The binder covers a largely hydrophobic surface on a SET domain-containing protein-lysine N-methyltransferase from a Leptospiraceae bacterium. It pairs with an exposed strand edge and spreads over the neighbouring strands and loops.

Target sequence: MKFDSEFLSKVQSESYVSPSVERRDTPGKGVGLFAVKSIKKNEIVSISGGIVLPTHTWETIKEGFGDYAYSIHDDFLIVPINPGDPSDDWRMNHCCEPNCGVKGQIIFVALRDIEIGEELTFDYAMTESDPGYGMTLYCDKPTCRKRFSGDDWKNESIQKKYEGYFSSYIQEKINSIK

Starting 67-residue minibinder: MVEELKKELEELKKRFEEHPEEKLEKGELSLAPEGPFEKVRIVAEEGVDKEKVLKIYIKGIESVLKQ

In silico complex, binder last:
Amino acid sequence: MKFDSEFLSKVQSESYVSPSVERRDTPGKGVGLFAVKSIKKNEIVSISGGIVLPTHTWETIKEGFGDYAYSIHDDFLIVPINPGDPSDDWRMNHCCEPNCGVKGQIIFVALRDIEIGEELTFDYAMTESDPGYGMTLYCDKPTCRKRFSGDDWKNESIQKKYEGYFSSYIQEKINSIK
Amino acid sequence: MVEELKKELEELKKRFEEHPEEKLEKGELSLAPEGPFEKVRIVAEEGVDKEKVLKIYIKGIESVLKQ
């Protein structure tokens, strides 16, 4: 992939981030998003802005973007324009018992009512489906599955738990194997 | 709030169907011309099939509208 600095300087990728959330740096745990107001189920938490890139370029660019990429299709990723200072929506962490889900590809909503002080999280299974993608999970829930795999969307329990909150391209995959 | 989201997505879908190439020709896709979402930008890097990206996004909007 080629980064055209003139093109990038003309485009400002700004996400929408609800005023009901804020970024917090928790010592020993890192950065996350937290509710500062009650959030109702299906209320929009964030809408991602960024650059759409071909998935096949990931191995070339991943050192430059760190953890700031997610899939919107088998063929495409979205990344922030400025990975050194991304908008706050890029700071949402994974949890195996999340309180946010996905509508479309880039719209993150509450999947249940969220109380003030809760951390906002989603499950990587909602956006990622590459069988070669995996990582160790450290969410502090008793039900943490300890390992994320790009095959997790195939699990019926996960499918039922997140019904209506998968990225559209993953929901299409789920529909095709039923 | 769900009905308000659906109304905005329906208007956005109409804008994409009426003028899809105009938005991508500028290297950006704005979700709404006014309101809280006007600053959201999705850009397709040069060399990416922009028509395919737009079709994927429209299909995602359609799936939300059917719920």

All structures and binding changes here are computed, with each variant judged on its modelled interface rather than by experiment. Each round mutates the reference, meaning the best design up to that point.

## Round 1: V43I

Binder V43, in strand 2, forms backbone hydrogen bonds with target G50 and V52. What verdict would you give V43I for binding?

Prediction: Neutral; binding is about flat. Isoleucine keeps those bonds and reaches target F3, F7, I51 and I81, yet the added contact brings no clear benefit. The reference stays.

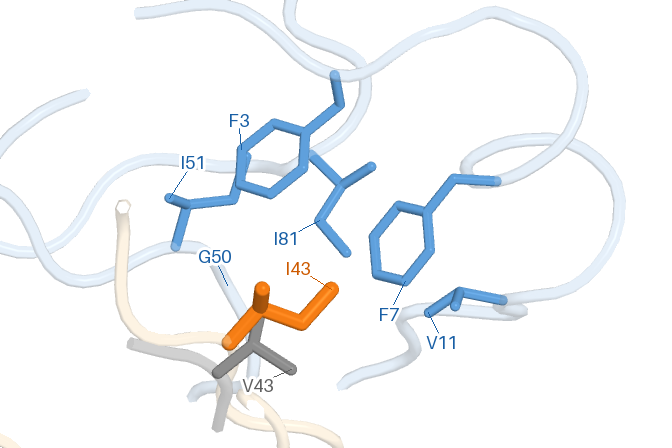
V43I (old side chain gray, new orange) with target F3, F7, I51 and I81 (blue). Throughout, dashed lines are the polar contacts of just the one model drawn; a bond that most other predictions lack is treated as absent in the text.

## Round 2: V40I/V43L/V53N

Binder V40, in a loop, rests against target S15, Y16 and I47. V43 pairs with the target strand, and V53 in helix 3 meets target V52 and F76. Does V40I/V43L/V53N make the binder bind better?

Prediction: No, it binds worse and is dropped. The model cannot place this variant reliably. A polar asparagine facing hydrophobic residues is a plausible cause, though either other mutation could contribute.

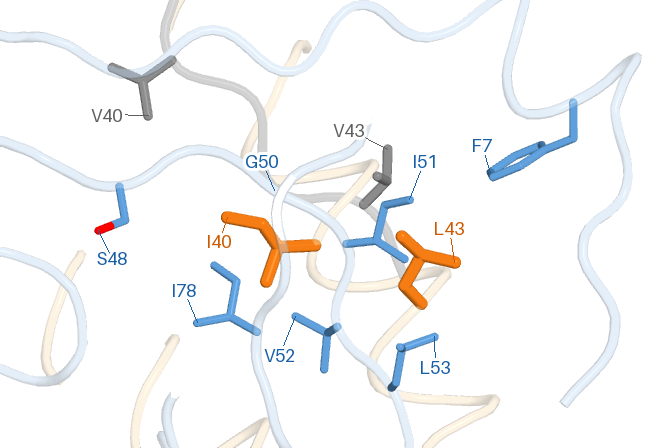
V43L and V40I overlaid on the reference pose, with target F7, S48 and G50 to L53.

## Round 3: G27V/P36A

In the binder's loops, G27 makes no lasting target contact and P36 grazes target Y16. How does G27V/P36A change binding?

Prediction: It erodes binding, so the reference stands. No dependable pose emerges. Glycine permits unusual backbone angles and proline restricts them, so replacing either might disturb a loop.

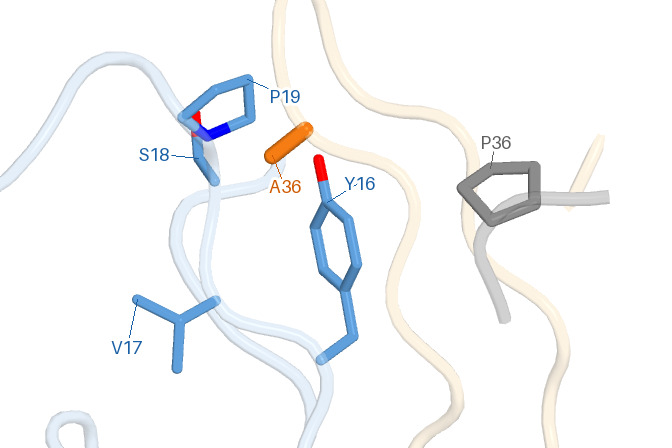
P36A overlaid on the reference pose, with target Y16 to P19.

## Round 4: V53F

Binder V53 faces target V52 and F76 from helix 3. Is V53F positive, negative or null for affinity?

Prediction: Strongly positive, most likely, and this becomes the reference. The ring keeps both partners and extends to target I72, probably filling hydrophobic space that valine leaves open. Elsewhere, a backbone bond to target E14 passes from binder R41 to K39, and R41 engages target S13.

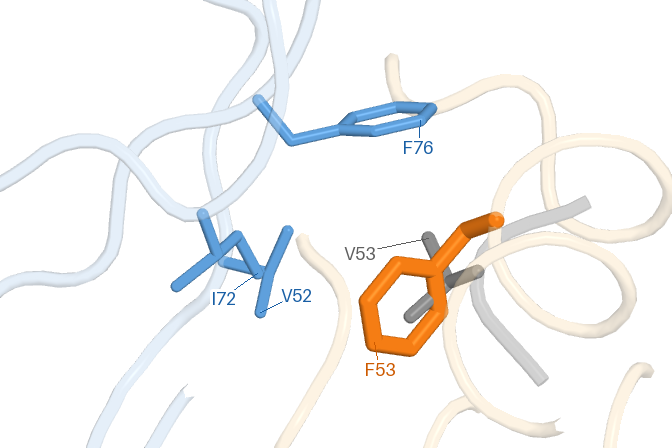
V53F with target V52, I72 and F76.

## Round 5: K23F/A44I

Binder K23, in helix 2, has no stable target contact, while A44 in strand 2 only brushes target V52. Should K23F/A44I be avoided?

Prediction: No, it boosts binding, and both mutations carry forward. Binder I44 now sits against target V52, F23 stays clear of the target, and K39 loses its backbone bond to target E14. A strand-favouring isoleucine covering a hydrophobic neighbour could explain the gain, but neither mutation is tested alone.

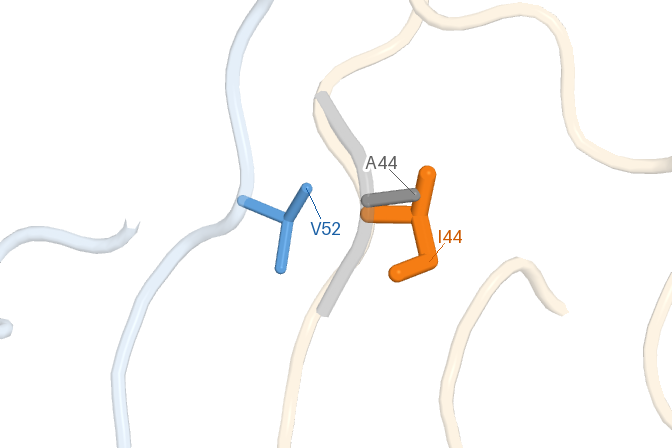
A44I with target V52.

## Round 6: K39F/R41V/K52A

Binder K39 touches target E14. R41 lies along target Q12 and S13, with backbone bonds to E14 and G50. Binder K52 forms a salt bridge with target D75 and leans on F76. Does K39F/R41V/K52A make the binder stickier?

Prediction: No, less sticky, and the reference is unchanged. V41 keeps the backbone bonds, but F39 and A52 hardly reach the target and the salt bridge is gone. Losing long, charged side chains at this polar rim probably hurts, though the three effects cannot be separated.

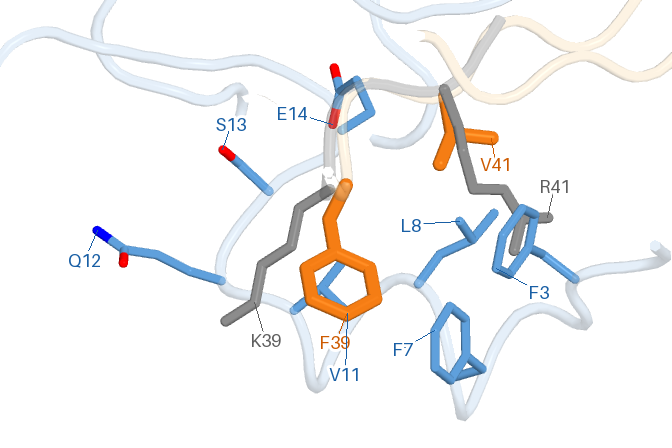
R41V and K39F with target V11 to E14.

## Round 7: P36A/I42F

Binder P36 skims target Y16, and I42 in strand 2 contacts target V52 and I106. What is your verdict on P36A/I42F?

Prediction: Unfavourable; binding goes down and the pair is discarded. F42 adds target G49 and G50, while A36 leaves Y16, and binder R41 and E45 lose target S13 and M1 respectively. The ring may crowd the strand pairing, or the missing proline may be responsible.

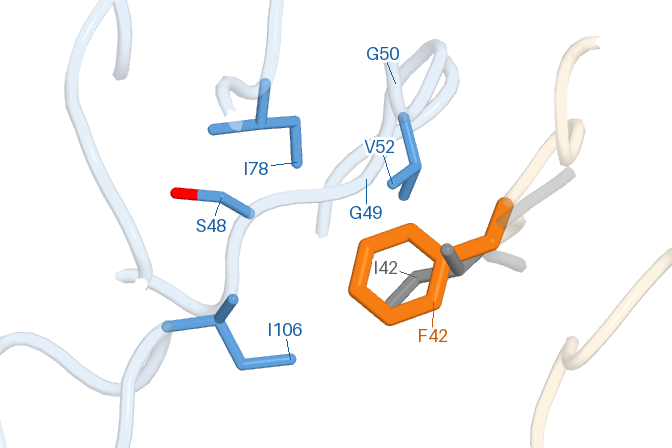
I42F with target G49, G50, V52 and I106.

## Round 8: I56L

Binder I56, in helix 3, nestles against target H73 and F76 and has a backbone hydrogen bond to Q105. Does I56L improve binding?

Prediction: No, binding stays about the same, and I56 is retained. Leucine preserves all these interactions, suggesting that either branching pattern fits.

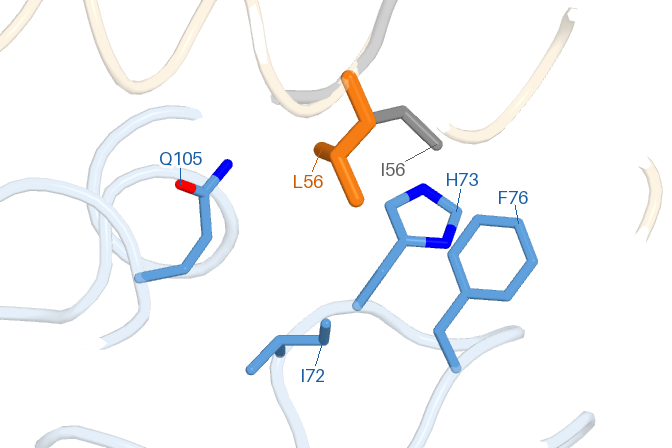
I56L with target H73, F76 and Q105.

## Round 9: P36A/Y57I

Binder P36 sits at the edge of target Y16, and Y57 in helix 3 covers target I106. What does P36A/Y57I do to binding?

Prediction: It erodes binding and is set aside. A36 still grazes Y16, but I57 gives up I106 and scarcely meets target Q105. The shorter side chain may lack the reach, although P36A, shared with two earlier losing variants, is also suspect.

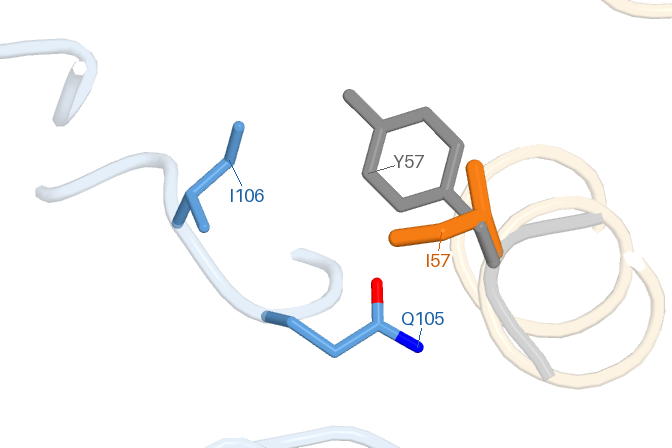
Y57I with target Q105 and I106.

## Round 10: E45G

Binder E45, just past strand 2, touches target M1, F3 and L53 and bonds through its backbone to V52. How would you rate E45G for affinity?

Prediction: Null, most likely, so the reference holds. Glycine sheds the side-chain contacts but keeps the hydrogen bond, implying that the backbone matters more here.

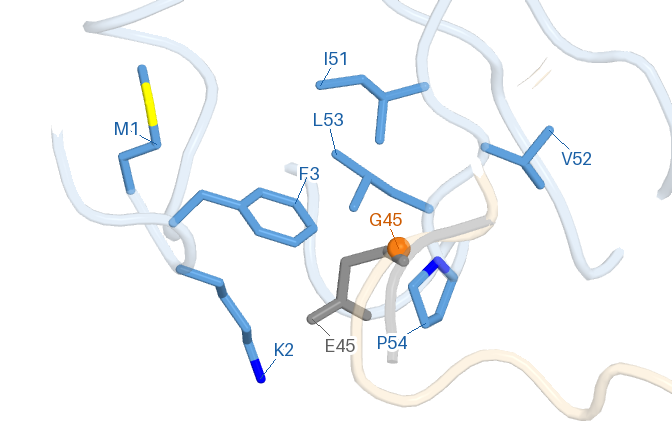
E45G with target M1, F3, V52 and L53.

## Round 11: L29F/V43I/E46D

Binder L29 in strand 1 and E46 in a loop lack steady target partners. V43 touches target V11 while pairing with G50 and V52. Should L29F/V43I/E46D be avoided?

Prediction: No, it boosts binding, and all three enter the reference. I43 adds target F7 and I81, D46 meets target M1, and F29 stays off the interface. Binder I42 and Y57 also gain target G49 and Q105 respectively. Since V43I alone was neutral, the benefit may come from the other mutations or from the combination.

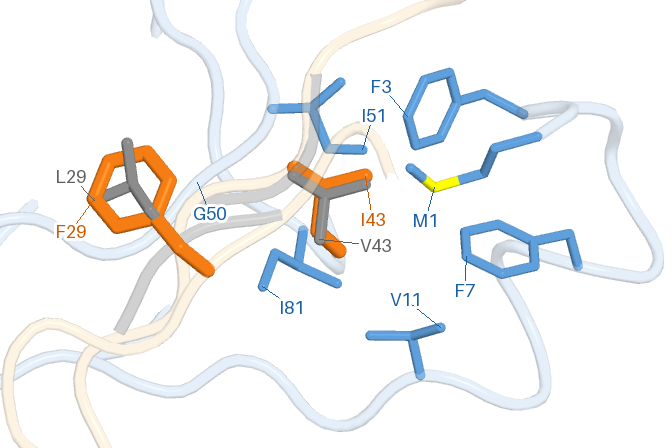
V43I and L29F with target F7, V11 and I81.

## Round 12: I43A/F53K

Binder I43 contacts target F7, V11 and I81, and F53 lies against target V52 and F76. Is the binder stickier with I43A/F53K?

Prediction: No, far less sticky, and the variant is rejected. Its placement on the target becomes uncertain. Shrinking one hydrophobic side chain while putting a charge in place of another probably undermines both patches, in unknown proportions.

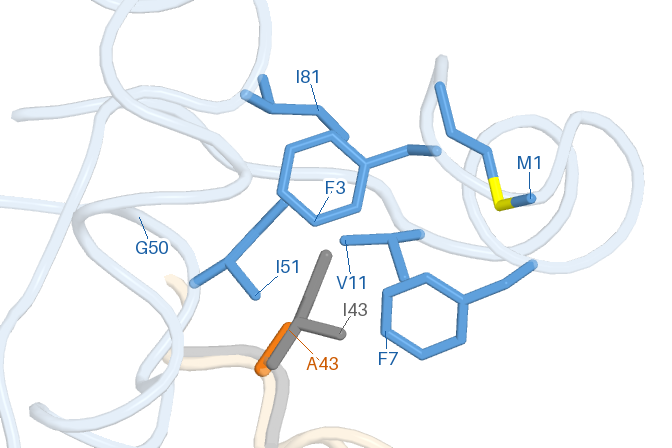
I43A with target F7, V11 and I81.

## Round 13: L31R

Binder L31, in a loop, rests on target I47. What verdict does L31R earn for binding?

Prediction: Unfavourable; binding goes down, so leucine stays. Arginine loses I47, and binder F37 and V40 lose target Y16 and S15 respectively. The binder's N-terminus shifts from target I44 to N42 and E43. A charge seems to unsettle this hydrophobic cluster.

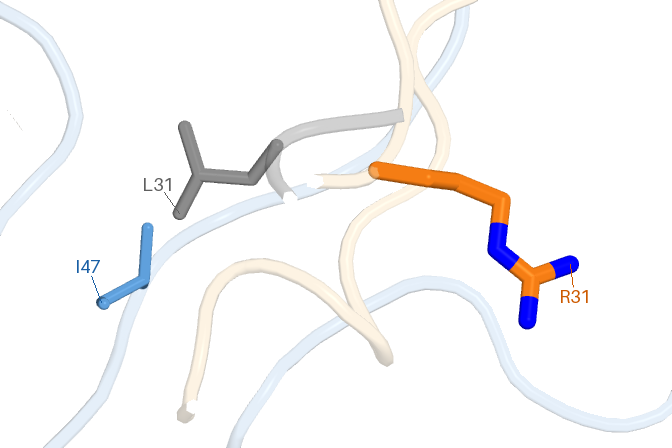
L31R with target I47.

## Round 14: E45Y/K59Y/V64L

Binder E45 touches target F3 and L53. In helix 3, K59 lightly meets target E172 and V64 contacts target K103. Does E45Y/K59Y/V64L give better binding?

Prediction: No, it binds worse and is not kept. Y45 adds target F7 and hydrogen bonds to the backbone of M1 and F3, Y59 lies on target S168 and E172, and L64 keeps K103. However, binder I42 loses target G49 and Y57 loses target I106. The bulkier residues may shift the binder away from more useful contacts.

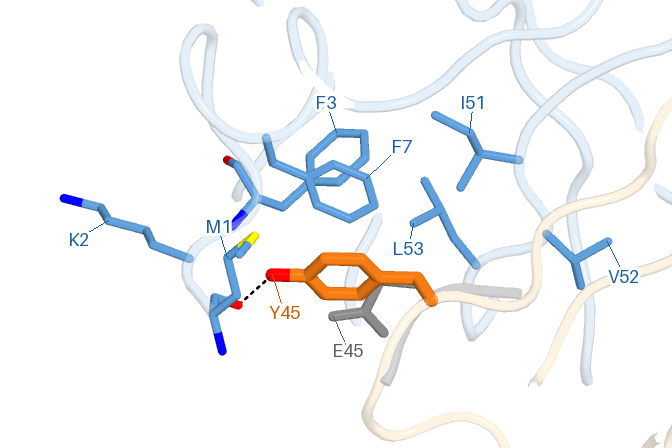
E45Y with target M1, F3, F7 and L53.

## Round 15: I43V

Binder I43 reaches target F7, V11 and I81 from the paired strand. How does I43V affect binding?

Prediction: It leaves binding essentially as is, and the reference keeps I43. Valine retains target V11 and the backbone bonds. This suggests that round 11 owes its gain to L29F, E46D or both.

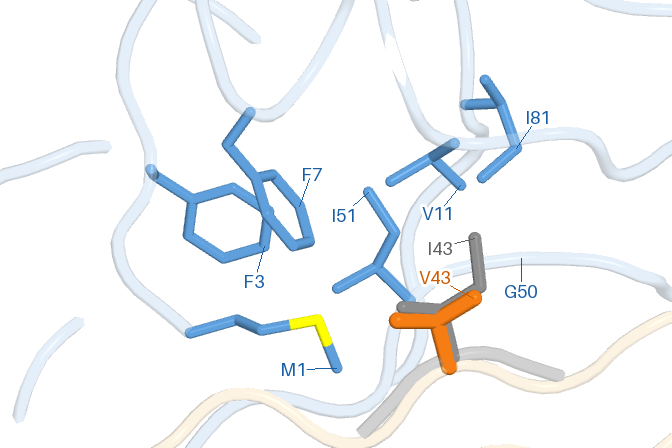
I43V with target F7, V11 and I81.

## The resulting design

The best design is the round 11 reference, carrying K23F/L29F/V43I/A44I/E46D/V53F. It has a confidently modelled interface and is predicted to bind far better than the start.

Its sequence: MVEELKKELEELKKRFEEHPEEFLEKGEFSLAPEGPFEKVRIIIEDGVDKEKFLKIYIKGIESVLKQ

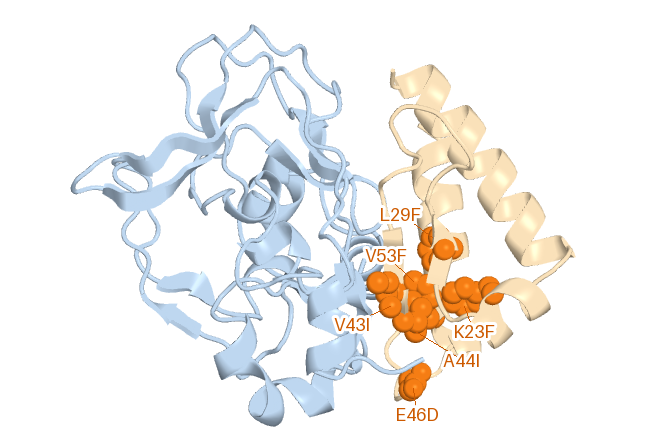
The final complex, with the target pale blue, the binder pale orange and the changed side chains as orange spheres.

## What this target wants

The predictions favour a binder strand whose backbone, at positions 41, 43 and 45, pairs with target G50 and V52, flanked by hydrophobic side chains. The clearest gain is phenylalanine at binder 53, against target V52 and F76. Leucine at 31 suits target I47. Valine or isoleucine serves at 43, isoleucine or leucine at 56, and position 45 needs little side chain.

With less certainty, because they change only in groups, the predictions favour binder I44 against target V52, Y57 over target I106 and K52 beside target D75. They also support keeping P36, the F23 and I44 pair, and F29 with D46.

They argue against arginine at 31 and probably against polar or charged residues at 53. Bulk added just to make more contacts is also a poor bet, since several variants touch new target residues with no predicted gain.